The binder covers a surface of photoactive yellow protein made largely of loops, together with the edges of neighboring strands and a little helix. Exposed aromatic and methionine side chains lie there among backbone groups available for hydrogen bonding.

Target sequence: MTQTVAEPDVSPGRQETNSRDLPGPFAAPDLFDWLIVAAASDLDTLPYGVIAMDLDGVVLAYNSAESKYAGLGVERVLGRNFFSNVAPCMNNFMVAHRFQTEVDLDVIIDYVLTLRMKPQKVQLRLLKRSDVSRMYLIVQRRT

The starting design is a 64-residue minibinder with two helices: MSYREIARIIIRIYRRLQRIQQEIEAEGDDSPEVRRIAKIIMKLQLELNRLLDEVVEAIEEEEQ

Predicted complex (target, then binder):
């Protein structure tokens, strides 16, 4: 019965498996739930980029990993429209249009960022849920 | 012509397709003909991004 203590009988708020309070990998199935309650400082502990937006695409949070890789200070990004101002290269049918037209999103796509004419291979995770007023673009750069 | 030059050409084409998409969306025309054109543009954007992936892979292989 010891296996049930670690999974089904453990309180949802307990930290029972790992000394770090992180959601784990980029593809973690519960990443959205972690993101919606995370403080800005929590987002800076992640090794991948996080852009939090309101439903109009205005940037609410922009973590240090994305700031470093994109070469944009957070102060130049916060409060600006992401797809029309910050990253117009992603204002297309593959990314921006999906956020505009789909009510629920949790997809990972292979993508080439073309920011400043410097192509970079990434995976994007697009996160949106009909009951949440924030949506997220998650960016993992590949080696 | 180098892979880097090829990548730049593909990016320019890709950006022009994004401009066309934005113009179509700004007009708000929801006719079947315009929807068909938008669908073609979407497919082209997808294919160009996949082509860029291949070209970037070639650049990385050449520079390693």
């Amino acid at each position: 019965m010891t296996q049930t203590v670690a999974e089904p009988d453990v309180s949802p708020g307990r930290q029972e498996t790992n000394s770090r309070d992180l959601p784990g990998p980029f593809a973690a199935p519960d990443l959205f739930d972690w993101l919606i309650v995370a403080a800005a400082s929590d987002l800076d502990t992640l090794p991948y980029g996080v852009i939090a937006m309101d439903l109009d695409g205005v940037v609410l949070a922009y973590n240090s990993a994305e700031s470093k890789y994109a070469g944009l200070g957070v102060e130049r990004v916060l409060g600006r429209n992401f797809f029309s101002n910050v990253a117009p290269c992603m204002n297309n049918f593959m990314v921006a249009h999906r956020f505009q037209t789909e009510v629920d999103l949790d997809v990972i796509i292979d993508y080439v960022l073309t920011l400043r004419m410097k192509p970079q291979k990434v995976q994007l995770r697009l996160l949106k849920r009909s009951d949440v007023s924030r949506m997220y673009l998650i960016v993992q750069r590949r080696t | 012509m180098s892979y880097r030059e090829i990548a730049r050409i593909i990016i320019r084409i890709y950006r022009r397709l994004q401009r066309i998409q934005q113009e179509i969306e700004a007009e708000g025309d929801d006719s079947p003909e315009v929807r068909r054109i938008a669908k073609i543009i979407m497919k082209l954007q997808l294919e160009l991004n996949r082509l860029l992936d291949e070209v970037v892979e070639a650049i990385e292989e050449e520079e390693q």

All structures and effects described here are computational, with each outcome decided by prediction and none by experiment. Residues numbered 88 and above belong to the target, and lower numbers to the binder.

At the outset, the binder's first helix runs from the target's Thr114, Met117 and Pro119 to the loop around Asn92. The second passes over Phe93, Met94 and Val112 and ends in salt bridges to Lys121. Each variant is compared with the reference, the best design up to that point.

## Variant 1: position 22

Changing glutamine 22 to histidine, in the first helix, makes predicted binding much stronger. The glutamine only grazes the target's Asn91, whereas the histidine rests against it and hydrogen bonds to its backbone. The binder's Gln18 also gains a hydrogen bond to Asn92. A flat, polar ring probably suits this loop because it offers both a packing face and a directed bond. This variant becomes the reference.

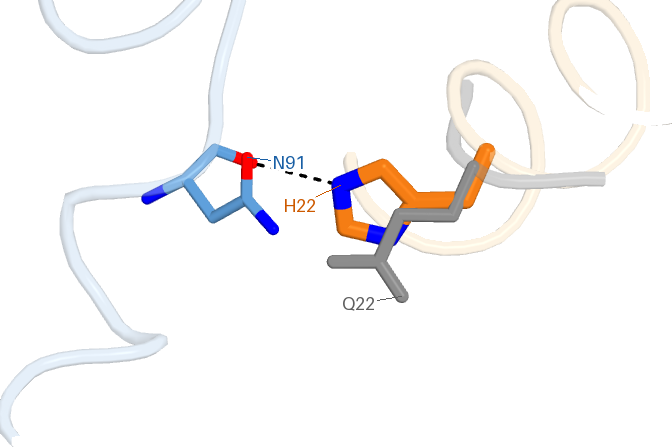
Glutamine 22 to histidine beside Asn91, with the old side chain gray, the new one orange and the target's residues blue. These views use one predicted model apiece and draw its polar contacts as dashes; the text follows the consensus of the predictions, so the two can differ.

## Variant 2: positions 22 and 42

Histidine 22 to threonine, together with methionine 42 to leucine, is predicted to be damaging. In the second helix, Leu42 keeps the contact with the target's Phe93 and adds Met94. The short threonine, however, makes no lasting contact with the target. Losing the hold on Asn91 is the likelier cause, although the substitutions are not tested separately.

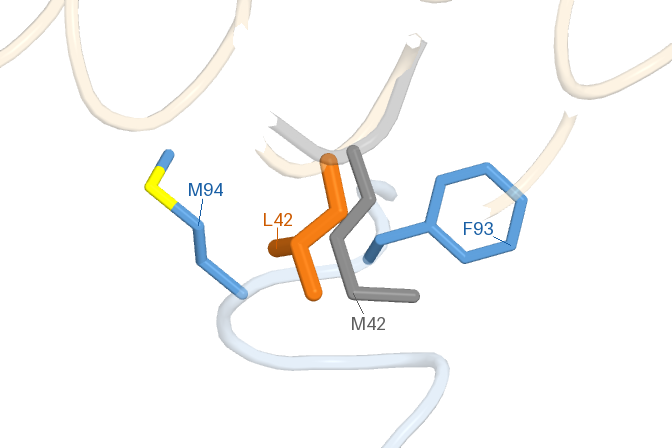
Methionine 42 to leucine, shown with the target's Phe93 and Met94.

## Variant 3: positions 11 and 15

With isoleucine 11 to glutamate and arginine 15 to leucine, predicted affinity is lower. Ile11 lies against the target's Thr114, Met117 and Pro119, but glutamate retains only Thr114. Arg15 hydrogen bonds to Thr114, which a leucine side chain cannot do, and Leu15 merely brushes Cys89. Either the charge beside a nonpolar patch or the missing polar anchor could be responsible.

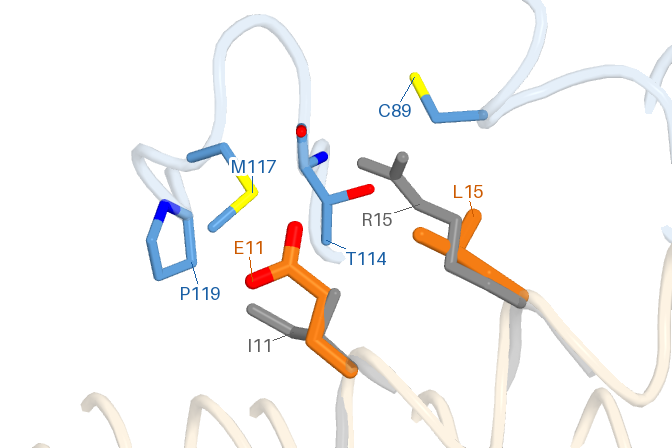
Isoleucine 11 to glutamate and arginine 15 to leucine, with the target's Cys89, Thr114, Met117 and Pro119.

## Variant 4: positions 42 and 43

Methionine 42 to glutamate and lysine 43 to arginine give stronger predicted binding. Glu42 sits against the target's Phe93 as the methionine does, and neither residue at 43 has a steady partner on the target. Hydrogen bonds from the binder's Tyr14 to Tyr111 and from Gln18 to Asn92 actually disappear, so the contacts do not explain the gain. Both substitutions pass into the reference.

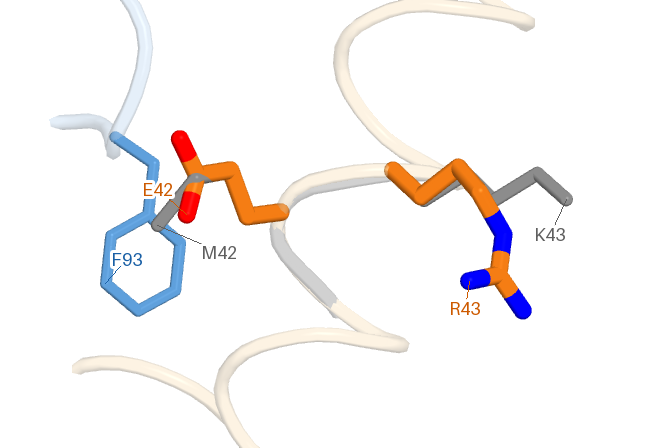
Methionine 42 to glutamate and lysine 43 to arginine, with the target's Phe93.

## Variant 5: positions 42 and 46

Predicted binding is weaker for glutamate 42 to isoleucine combined with leucine 46 to phenylalanine. Position 42 still meets the target's Phe93, position 46 still meets Met94, and the hydrogen bonds lost in variant 4 return. The contacts give no clear reason for the decline, but more hydrophobic bulk here does not automatically help.

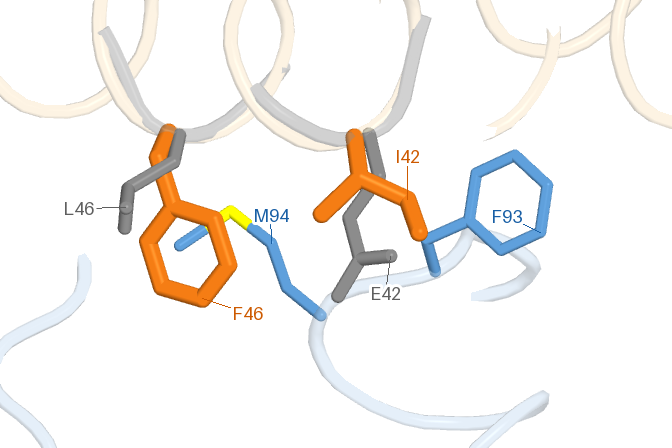
Glutamate 42 to isoleucine and leucine 46 to phenylalanine, beside the target's Phe93 and Met94.

## Variant 6: positions 11 and 42

The pairing of isoleucine 11 to tyrosine with glutamate 42 to valine is predicted to be severely damaging. The complex can no longer be modelled reliably, so the new contacts are unknown. Tyrosine may be too large for the site on Thr114, Met117 and Pro119 that isoleucine occupies. Valine, a poor helix former, may also contribute beside Phe93.

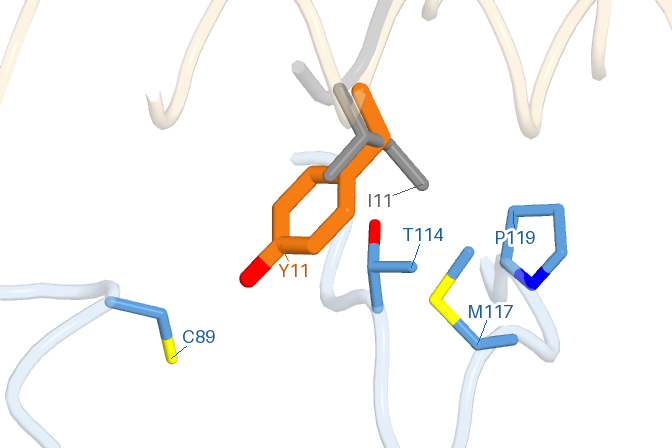
Isoleucine 11 to tyrosine, with the target's Cys89, Thr114, Met117 and Pro119.

## Variant 7: positions 8, 41, 49 and 60

This variant combines arginine 8 to lysine, isoleucine 41 to leucine, asparagine 49 to serine and glutamate 60 to serine, and its predicted affinity is far lower. In the reference, Arg8 touches the target's Met117, Ile41 touches Phe93, Asn49 bonds to the Val112 backbone and Glu60 pairs with Lys121. The variant has no dependable placement on the target. Serine may be too short at 49 or 60, but no single substitution can be blamed.

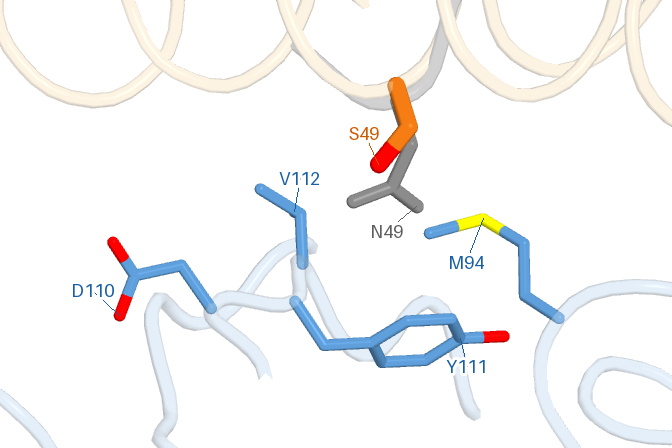
Asparagine 49 to serine, with the variant laid onto the earlier design's pose near the target's Met94, Asp110, Tyr111 and Val112.

## Variant 8: position 49

On its own, asparagine 49 to phenylalanine makes predicted binding much weaker. The ring contacts the same target residues, Met94, Tyr111 and Val112, but cannot hydrogen bond to the Val112 backbone. New contacts form elsewhere, while the binder's Gln18 and Gln21 lose packing against Asn92, and Gln21 its bond to Phe93. The strand edge appears to need a polar partner, and the extra bulk may shift the binder.

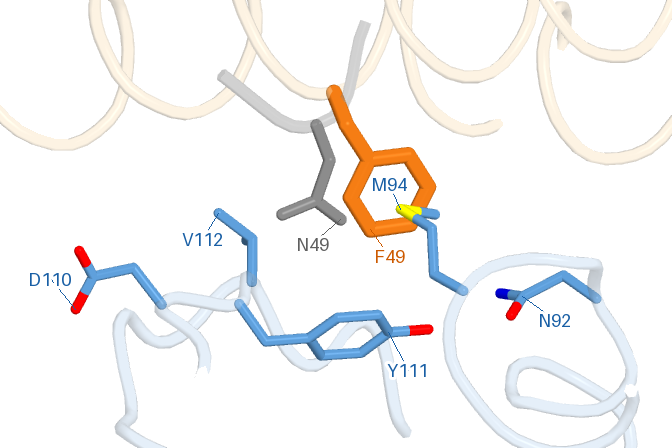
Asparagine 49 to phenylalanine, with the target's Asn92, Met94, Asp110, Tyr111 and Val112.

## Variant 9: positions 14, 18, 22 and 38

Tyrosine 14 to glutamine, glutamine 18 to leucine, histidine 22 to leucine and alanine 38 to valine are together predicted to be highly damaging. Leu18 packs against the target's Cys89 and Asn92, and Val38 reaches Phe93. Against this, positions 14, 18 and 22 give up their hydrogen bonds to the loop from Pro88 to Asn92, and Leu22 hardly reaches Asn91. Given variant 1, removing the histidine plausibly accounts for part of the loss.

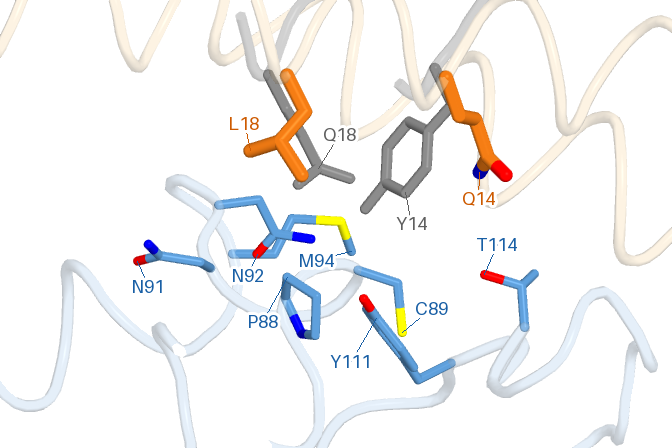
Glutamine 18 to leucine and tyrosine 14 to glutamine, near the target's Pro88, Cys89, Asn91, Asn92 and Thr114.

## Variant 10: positions 38 and 46

Alanine 38 to leucine with leucine 46 to isoleucine is predicted to be advantageous. Alanine scarcely reaches the target's Phe93, whereas the longer leucine lies against it. Ile46 preserves the contact with Met94, and the binder's Tyr14 and Gln18 regain their bonds to Tyr111 and Asn92. Fuller coverage of the aromatic ring is a reasonable explanation, though neither substitution is isolated. The pair is carried forward.

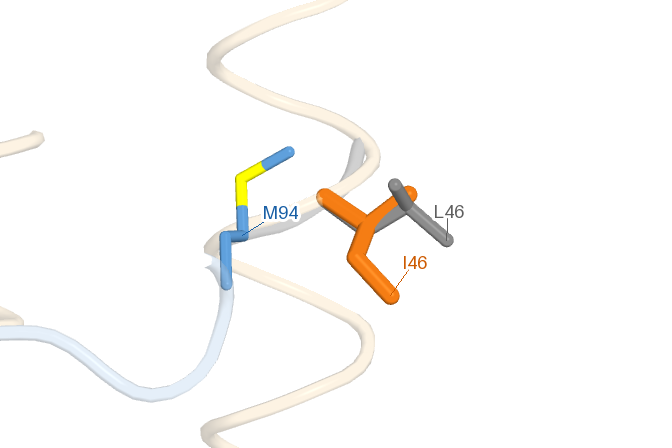
Leucine 46 to isoleucine beside the target's Met94.

## Variant 11: positions 14, 18, 40 and 53

Predicted affinity is higher with tyrosine 14 to glutamine, glutamine 18 to isoleucine, isoleucine 40 to threonine and aspartate 53 to isoleucine. Gln14 gives up the tyrosine's hydrogen bonds, and Ile18 trades those of glutamine for packing across the target's Cys89, Asn91 and Asn92. Ile53 loses a salt bridge to Arg142 but lies against Asp110 and Val112, while the binder's Asn49 gains a bond to the Asp110 backbone. Position 40 stays out of contact.

Close packing may outweigh the lost polar interactions, and removing a negative charge near Asp110 may help. Unlike variant 9, which also has Gln14 and a nonpolar residue at 18, this design keeps His22. All four substitutions enter the reference.

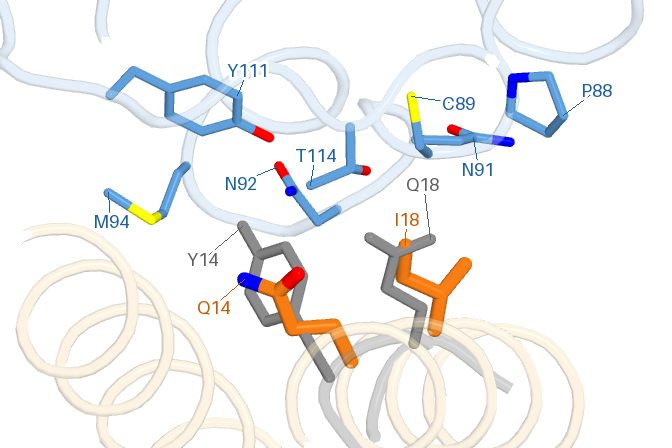
Glutamine 18 to isoleucine and tyrosine 14 to glutamine, near the target's Pro88, Cys89, Asn91, Asn92 and Thr114.

## Variant 12: positions 42 and 49

Glutamate 42 to proline plus asparagine 49 to leucine weakens predicted binding. Leucine packs against the target's Met94, Tyr111 and Val112 but forfeits the backbone bonds to Asp110 and Val112, echoing variant 8. Pro42 still touches Phe93, although the binder's Leu38 no longer does. Proline tends to distort a helix, so both substitutions are suspect.

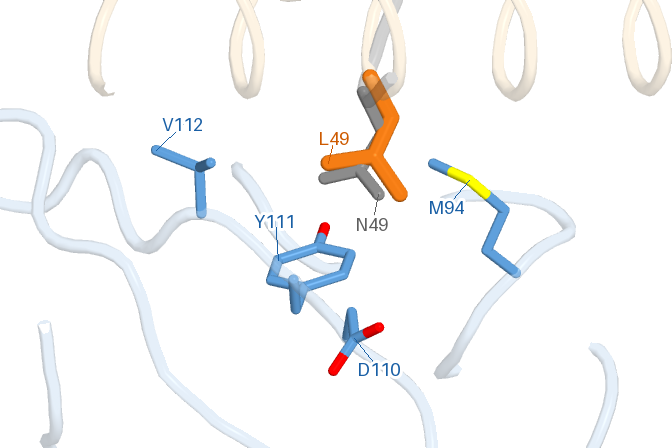
Asparagine 49 to leucine, with the target's Met94, Asp110, Tyr111 and Val112.

## Variant 13: positions 38 and 46

Leucine 38 to glutamate and isoleucine 46 to glutamate are predicted to be tolerated, leaving the result about level with the reference. The glutamates keep the contacts with the target's Phe93 and Met94, respectively. Their methylene groups may supply the packing while the charges face solvent, suggesting that these positions need not be strictly hydrophobic. The reference is unchanged.

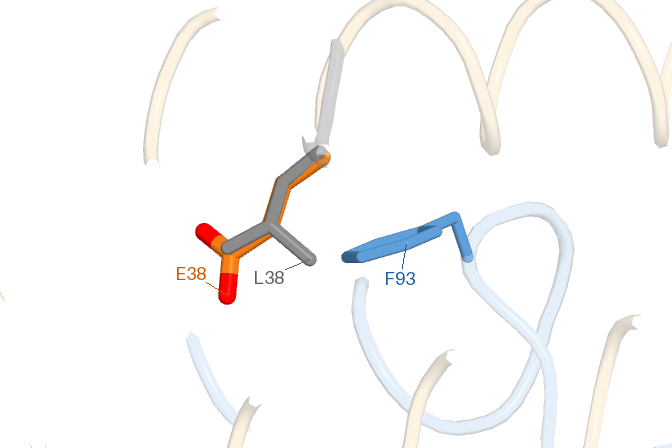
Leucine 38 to glutamate beside the target's Phe93.

## Variant 14: position 45

The single substitution glutamine 45 to arginine sharply lowers predicted affinity. Gln45 fits against the target's Asn92 and Phe93 and hydrogen bonds to the Phe93 backbone. With arginine, the binder's position becomes uncertain. A longer, charged side chain probably cannot fit this central site in the same way.

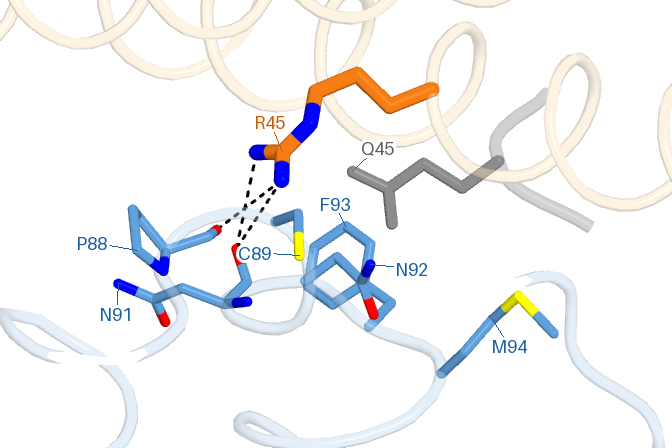
Glutamine 45 to arginine, with the target's Pro88, Cys89 and Asn91 through Met94.

## Variant 15: positions 22 and 45

For histidine 22 to arginine with glutamine 45 to phenylalanine, predicted binding is far weaker. Arg22 still touches the target's Asn91, and Phe45 touches Asn92 and Met94, but neither keeps its predecessor's backbone hydrogen bond. The first helix also loses packing against Met117 and Cys89. Contact alone seems a poor replacement for those bonds, though each substitution's share is unknown.

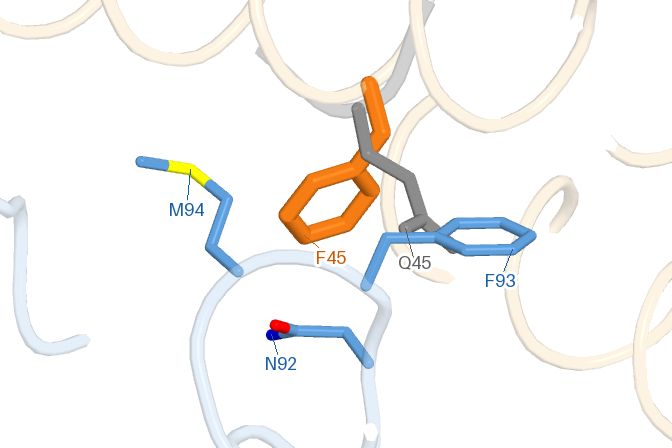
Glutamine 45 to phenylalanine, with the target's Asn92, Phe93 and Met94.

## Variant 16: position 21

Glutamine 21 to tyrosine is predicted to be very damaging. Glutamine lies against the target's Asn92 and Phe93, whereas tyrosine finds no stable contact. The binder's Leu38, Ile41 and Gln45 all lose their packing on Phe93, and only Ile46 gains it. The large ring appears to disrupt the way the helices enclose that residue.

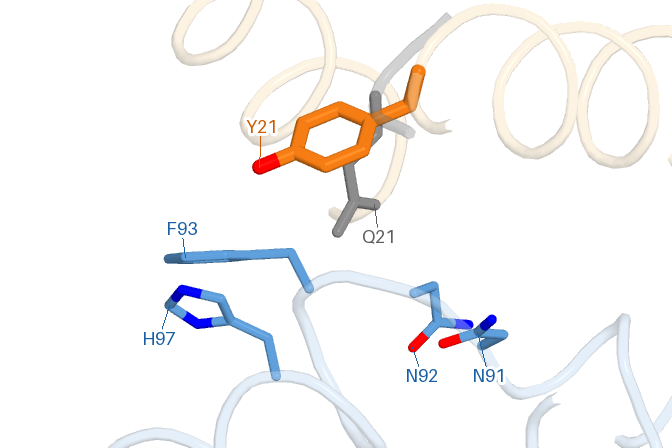
Glutamine 21 to tyrosine, with the target's Asn91, Asn92, Phe93 and His97.

## What the target favors

The best design overall is variant 11, whose predicted binding is much stronger than that of the starting design and whose interface is modelled with confidence.

Final sequence: MSYREIARIIIRIQRRLIRIQHEIEAEGDDSPEVRRILKTIERLQIELNRLLIEVVEAIEEEEQ

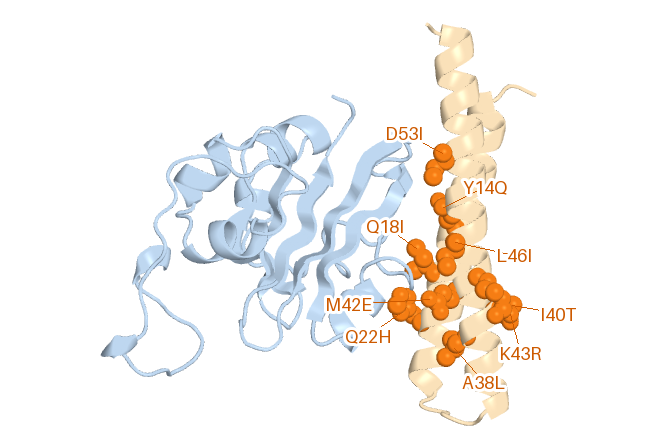
The whole final complex, with the target pale blue, the binder pale orange and side chains that differ from the start as orange spheres.

The predictions favor modestly sized polar side chains that bond to the target's exposed backbone: His22 to Asn91, Gln45 to Phe93, and Asn49 to Asp110 and Val112. Each of these binder positions has support from a single substitution, as does Gln21, which packs against Asn92 and Phe93.

Around this core, the predictions favor close aliphatic packing, on evidence from combined substitutions. Ile11 covers the target's Met117 and Pro119, Ile18 the loop near Cys89, and Ile53 the strand at Val112. Binder positions 38, 41 and 42 surround Phe93 and position 46 meets Met94, with glutamate acceptable at 38, 42 and 46. The best design also retains Arg15 bonded to the target's Thr114, and Glu57 and Glu60 paired with Lys121.

The predictions argue most clearly against tyrosine at 21, arginine at 45 and phenylalanine at 49. With less certainty, they also discourage replacing His22 or Ile11, or putting proline at 42.